The antibody in this tutorial covers a largely acidic surface on the cytoplasmic protein from Rhodosorus marinus, whose sequence here may be one domain of a larger chain. Aspartates and glutamates line the site, a lysine sits among them, and a tryptophan offers a broad aromatic face. All structures and binding effects described here come from computation; none has been measured in a laboratory.

Target sequence: MVGVVITIRLIRDFEYRNVKLMVMRDVDLSCSGAELKANILKRIAEESVFVTLRRSDLNTLKIHQLSAHQYKDQNLVVNLDRDDWVIEDSDRLEDKGVSAEAEISFYNNDAYWSFKQNPVVKW

Starting design, heavy and light chains: VH: QVQLQQSGPELVKPGASVKISCKASGYTFTYYTMNWVKQRPGQGLEWIGRIFLYYGEINYSEKFKGKATLTADKSSSTAYMHLSSLTSVDSAVYFCARGSSSGSSAGRMDYWGQGTSVTVSS VL: DILLTQSPAILSVSPGERVSLSCRASQSVTVLLHWYQQRTNGSPRPLIKYAAVLESGIPSRFSGSGSGTDFTLNINSVESEDIADYFCQQADKTSTTFGAGTKLELK

Residues are counted sequentially along each chain shown, so the numbers differ from standard antibody schemes. In the starting model, the heavy chain holds the target's helical face around N109, D110 and W113. Heavy Y31 and Y54 lie against W113, Y32 contacts N109 and D110, and R98 forms a salt bridge with D110. Heavy S104 and S105 hydrogen-bond to E88. The light chain covers the neighboring patch: T30, V31 and L32 sit near A34 and E35, Y50 spans A34 to L41 and hydrogen-bonds to D89, V53 touches L41, and K93 pairs with D91. This is the first working design, and each mutant is compared with the working design of its moment.

The first mutant carries heavy E57I, which swaps a charged side chain for a greasy one in CDR-H2. E57 has no lasting contact with the target. The mutant is expected to be a weaker binder, so the working design stays as it is. I57 makes no lasting contact either. Elsewhere, the backbone of heavy Y31 gains a hydrogen bond to N109, while heavy D110 comes near the target's D57, another negative charge. These contacts do not clearly explain the loss.

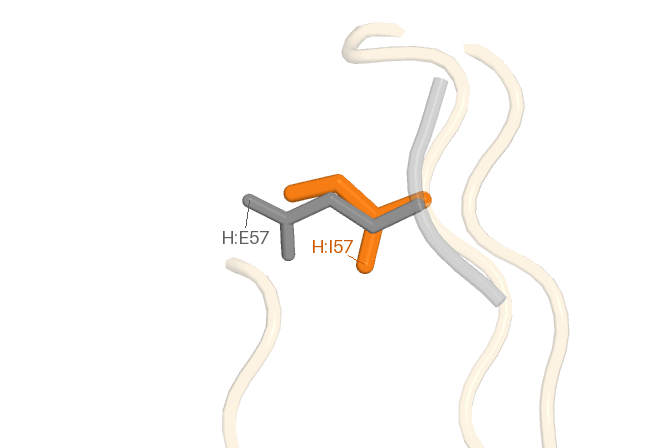
Heavy E57I, with the old side chain in gray and the new one in orange; target residues would be blue, but none is close enough to be drawn. Only one of the repeated predictions is pictured each time, with dashes for its possible hydrogen bonds; the text goes by what most predictions agree on, which may be fewer bonds.

The next mutant joins two mutations, heavy Y54G/light Y50F. Heavy Y54 lies against W113. Light Y50, in CDR-L2, rests on A34, K37, A38, L41 and D89 and hydrogen-bonds to D89. Predicted affinity falls sharply, and the mutant is set aside. The model no longer places the binder reliably, so there are no new contacts to read. Glycine removes a whole aromatic side chain and phenylalanine removes a polar hydroxyl; either could plausibly hurt, and the pair cannot show which matters more.

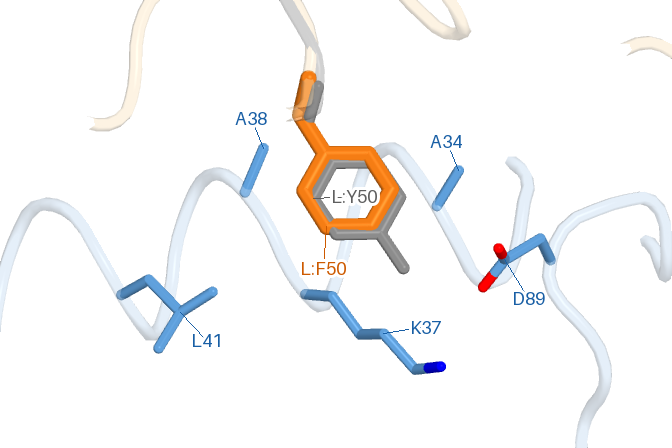
Light Y50F beside the target's A34, K37, A38, L41 and D89.

Heavy S102G trims a small polar side chain in CDR-H3 down to a hydrogen. S102 sits against N109. The mutant is predicted to bind about as tightly as the working design, which is kept. G102 has only slight contact with T60 and N109, and the backbone of heavy Y31 gains a hydrogen bond to N109. The serine side chain probably contributes little in this setting.

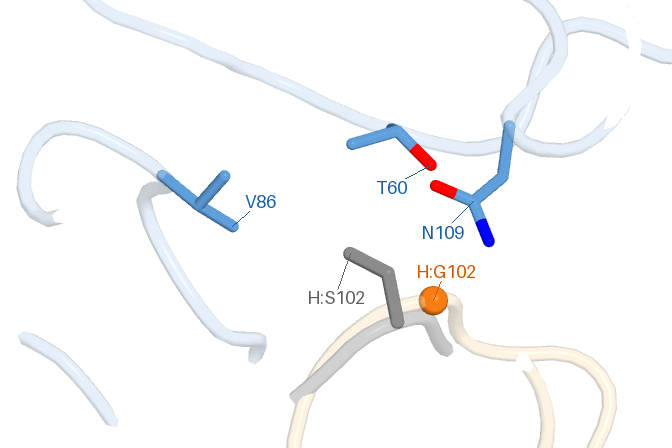
Heavy S102G near the target's T60, V86 and N109.

Heavy Y54R replaces an aromatic ring with a long, positively charged side chain. As before, Y54 lies against W113. Predicted affinity holds level, and the mutation is not carried forward. R54 stays against W113 and adds a salt bridge with D83, but light Y50 loses its contacts with A38 and L41. The new charge pair may be offset by that loss.

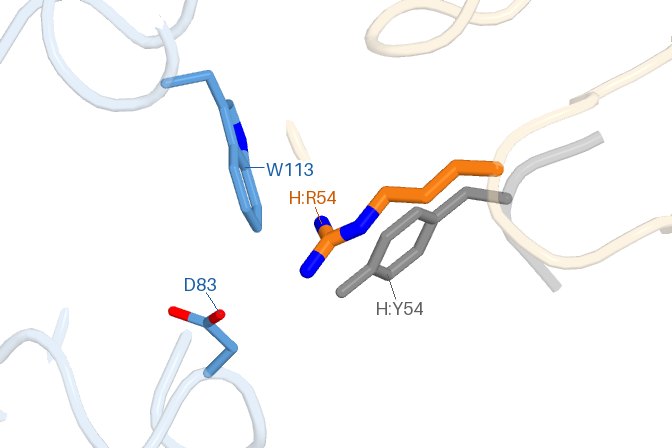
Heavy Y54R beside the target's D83 and W113.

Heavy R98K keeps the positive charge in CDR-H3 but changes the group that carries it. R98 forms a salt bridge with the target's D110. No real change in affinity is predicted, and the working design keeps its arginine. K98 has no lasting contact, while heavy T28 gains a hydrogen bond to D110. That new bond may make up for the lost salt bridge.

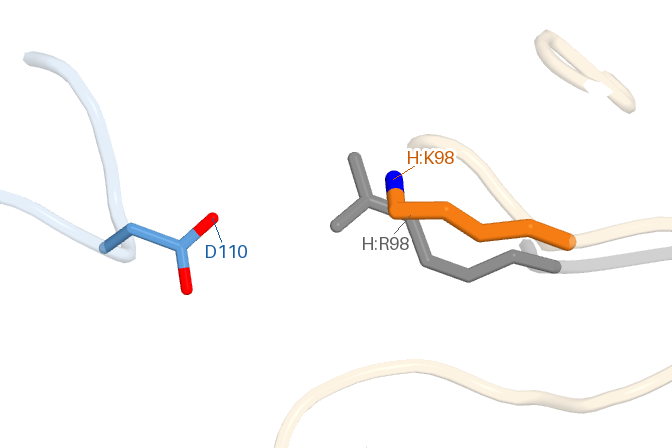
Heavy R98K near the target's D110.

Two heavy-chain mutations come together in T28S/S100N. T28, in CDR-H1, only grazes D110, and S100, in CDR-H3, has no lasting contact. The double mutant is expected to enhance affinity, and it becomes the working design. S28 now hydrogen-bonds to D110 through both its backbone and its side chain, and N100 lightly meets D57 and N59. The backbone of heavy Y31 also bonds to N109. On the other side of the ledger, light Y50 loses A38 and heavy D110 sits near the target's D57, like charge facing like. The added polar contacts are a plausible reason for the gain, but the two mutations cannot be credited separately.

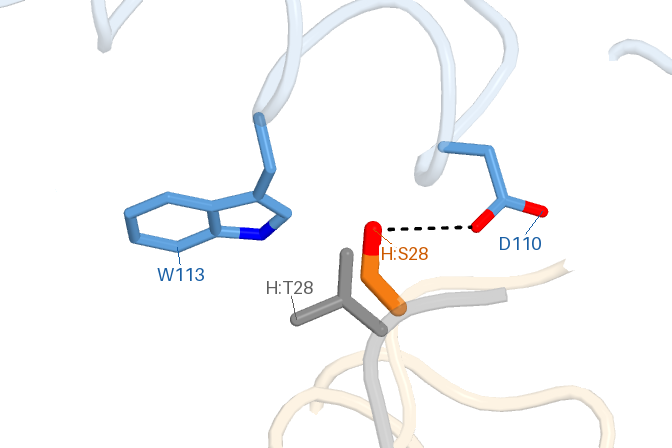
Heavy T28S near the target's D110 and W113.

Heavy S102G returns, now on the changed background, where S102 rests against T60. This time the mutant is predicted to bind more tightly, and it replaces the working design. G102 lightly touches K37, N59, T60, V86 and E88, and light K93 gains a salt bridge with D91. That salt bridge may help, though the contacts do not settle why the same mutation was neutral before.

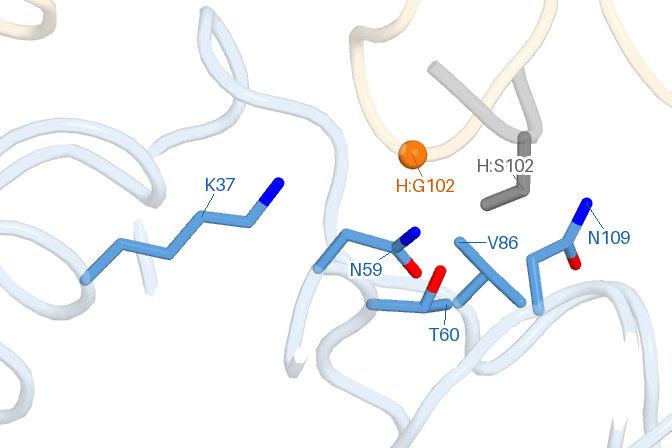
Heavy S102G on the newer background, near the target's K37, N59, T60, V86 and N109.

Light S95P puts a rigid proline into CDR-L3, at a position with no lasting contact. The mutant is expected to be a much weaker binder, and it is dropped. P95 does not reach the target either, but nearby light K93 loses its salt bridge with D91. This seems too small a change to explain the whole drop, since an earlier working design lacked that salt bridge too.

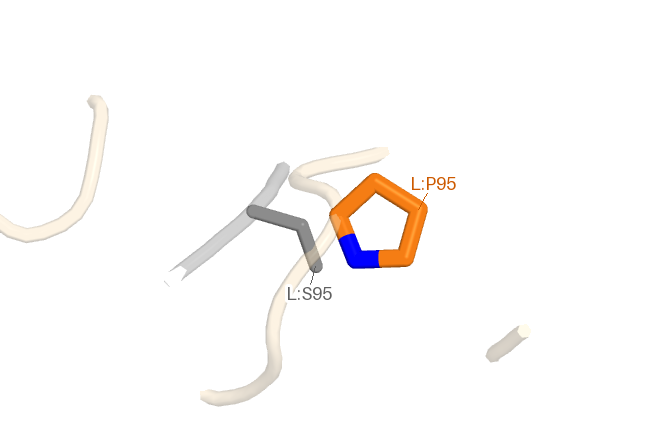
Light S95P, with no target residue close enough to be drawn.

Heavy S101G removes another small side chain from CDR-H3. S101 is held to D89 by a hydrogen bond between the two backbones. Predicted affinity neither rises nor falls appreciably, so the serine remains. G101 keeps the same bond, which fits an interaction that does not depend on the side chain.

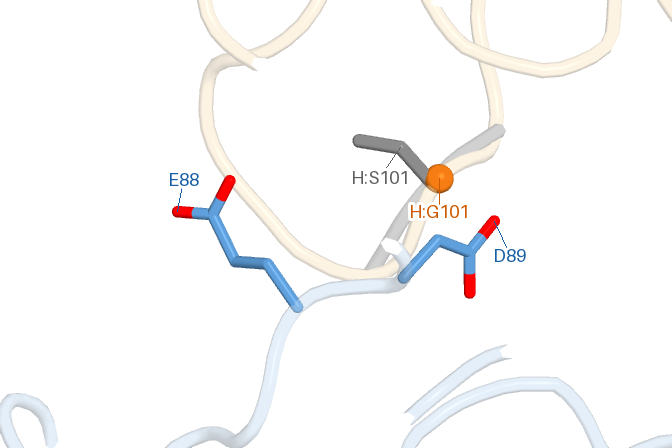
Heavy S101G beside the target's E88 and D89.

Light L32T exchanges a greasy side chain in CDR-L1 for a smaller, more polar one. L32 lies against A34, D89 and S90. The mutant is expected to match the working design, which is retained. T32 keeps only light contact with A34 and D89. Heavy N100 gains a hydrogen bond to D57 and heavy R108 a salt bridge with it, while heavy Y32 loses its hydrogen bond to D110. Gains and losses may roughly cancel.

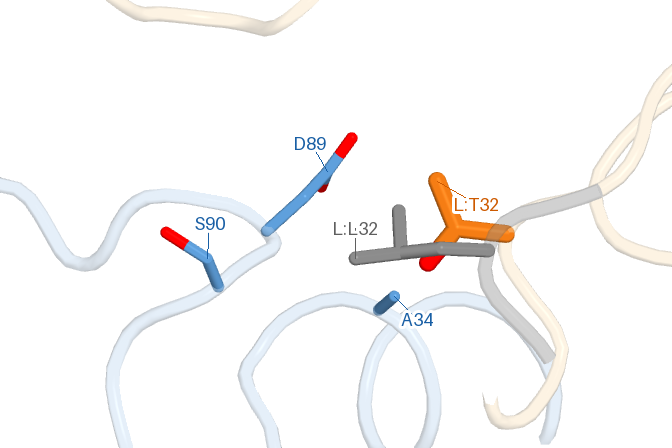
Light L32T near the target's A34, D89 and S90.

Heavy Y32F removes one hydroxyl from a CDR-H1 ring. Y32 hydrogen-bonds to N59 and D110 and rests against N109 and D110. Predicted affinity rises, and F32 enters the working design. The ring keeps N109 and D110 and adds W113. Heavy N100 now hydrogen-bonds to N109, and S101 and S105 to E88, but S28 loses its bonds to D110 and the backbone of Y31 its bond to N109. With contacts moving both ways, the best guess is that a less polar ring suits the aromatic W113.

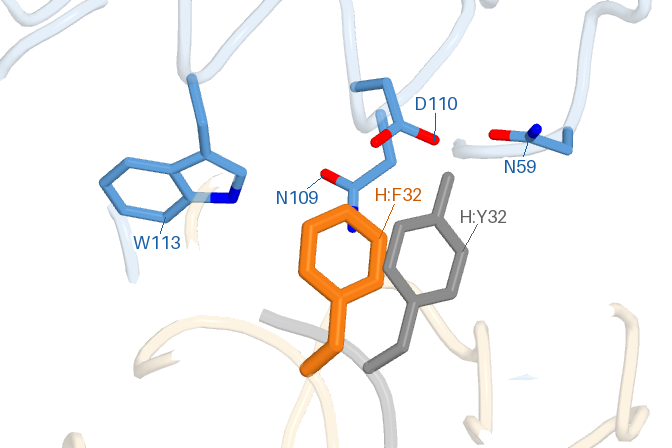
Heavy Y32F among the target's N59, N109, D110 and W113.

Heavy F32S/Y54K changes two aromatic positions at once. F32 lies against N109, D110 and W113; Y54 covers W113 and hydrogen-bonds to D83. The double mutant is predicted to bind about equally well, and the working design does not change. S32 only brushes N109 and D110, whereas K54 stays on W113 and forms a salt bridge with D83. Heavy N100 trades its bond to N109 for one to D57 and leans on N59, the backbone of Y31 bonds to N109 again, and S101 and S105 lose their bonds to E88. The salt bridge may compensate for the lost ring, but the pair cannot prove it.

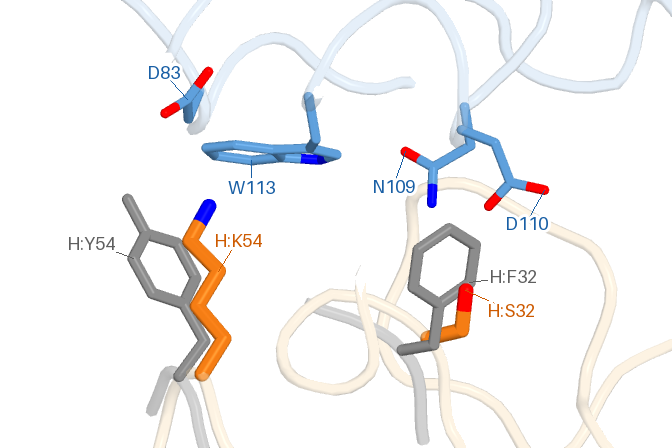
Heavy F32S and Y54K near the target's D83, N109, D110 and W113.

Heavy S104G removes a side chain from CDR-H3 at a residue whose backbone hydrogen-bonds to E88. Affinity is expected to stay about the same, and S104 is kept. G104 makes the same backbone bond, so the serine side chain appears to add little.

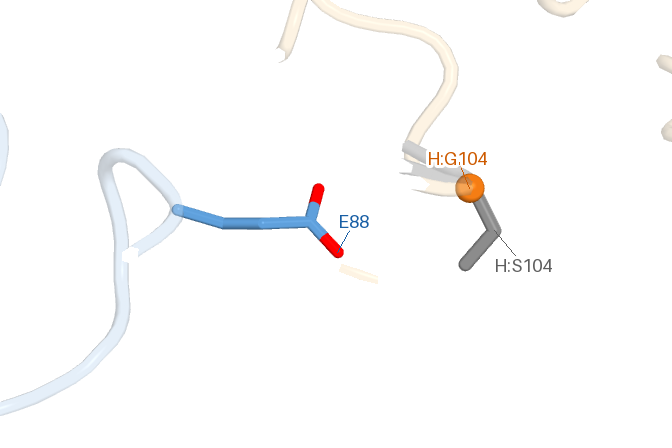
Heavy S104G beside the target's E88.

Heavy G102D places a negative charge where G102 lightly touches T60, V86 and N109. The mutation is expected to reduce affinity, and the glycine stays. D102 barely meets E88. Heavy S104 gains a hydrogen bond to E88, but N100 loses N109, S101 loses its bond to E88, and S105 loses its backbone bond there. Repulsion between D102 and the acidic surface is a likely cause.

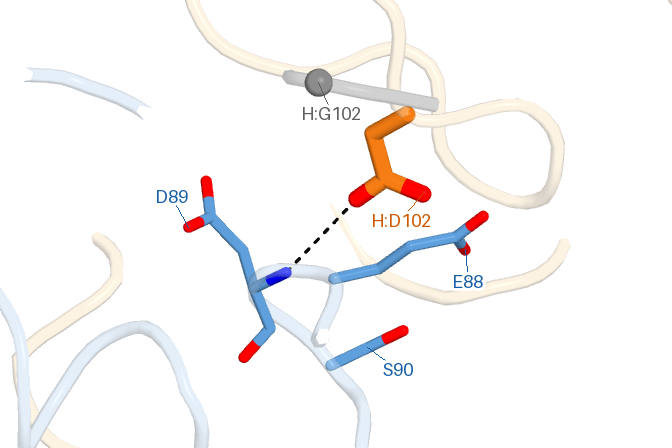
Heavy G102D near the target's E88, D89 and S90, with the old binder laid onto the new pose.

Light Y50N replaces an aromatic ring with a short polar side chain. Y50 rests on A34, K37 and D89 and hydrogen-bonds to both K37 and D89. The mutant is predicted to bind far more weakly, and the working design stands. The model gives no dependable placement for this mutant, so its contacts cannot be read. Asparagine is polar but has no ring, and is probably too small to cover the same patch.

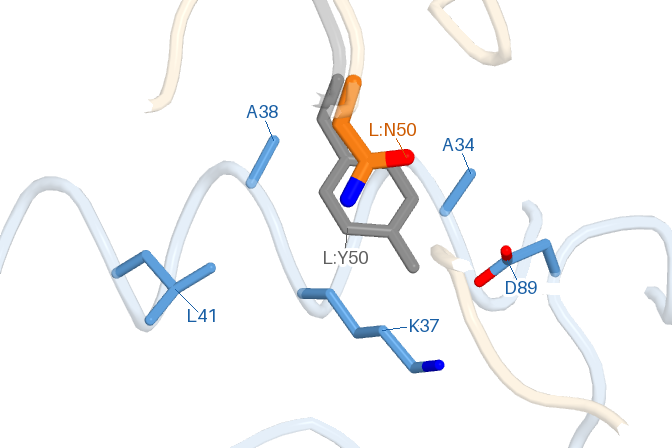
Light Y50N near the target's A34, K37, A38, L41 and D89, with the mutant laid onto the earlier design's pose.

The best design overall is therefore the one reached with Y32F. It carries heavy T28S, Y32F, S100N and S102G, and is predicted to bind far more tightly than the starting design.

Best design, heavy and light chains: VH: QVQLQQSGPELVKPGASVKISCKASGYSFTYFTMNWVKQRPGQGLEWIGRIFLYYGEINYSEKFKGKATLTADKSSSTAYMHLSSLTSVDSAVYFCARGNSGGSSAGRMDYWGQGTSVTVSS VL: DILLTQSPAILSVSPGERVSLSCRASQSVTVLLHWYQQRTNGSPRPLIKYAAVLESGIPSRFSGSGSGTDFTLNINSVESEDIADYFCQQADKTSTTFGAGTKLELK

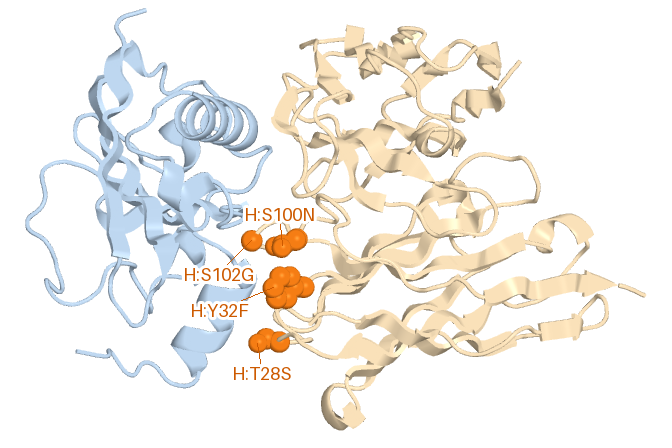
The whole final complex, with the target in pale blue, the binder in pale orange, and heavy S28, F32, N100 and G102 as orange spheres.

What the predictions favor at this target is a binder that covers its aromatic and greasy patches while answering its acids with positive charge or hydrogen bonds. Light position 50 is the clearest anchor: tyrosine is favored, and asparagine alone is very costly. Phenylalanine there was tried only alongside heavy Y54G, so the hydroxyl's own value remains open. Heavy position 54 favors a long side chain that can reach both W113 and D83; tyrosine and arginine look equivalent, and lysine held up when paired with F32S. At heavy position 32, phenylalanine is favored over tyrosine, though serine was tolerated alongside Y54K.

In CDR-H3, position 102 favors something small and uncharged, with glycine neutral or helpful depending on the background and aspartate harmful. Positions 101 and 104 work mainly through their backbones, so their side chains look dispensable. Position 98 accepted lysine for arginine in the starting design, and light position 32 accepted threonine for leucine. Heavy S28 and N100 are favored as a pair, with their separate shares unknown. Light K93 and K49 face D91 and D57 with suitable charge, but neither was mutated.

The predictions advise against adding negative charge near E88, putting proline at light position 95, or replacing heavy E57 with isoleucine. The last two positions do not touch the target, a reminder that a residue outside the interface can still matter.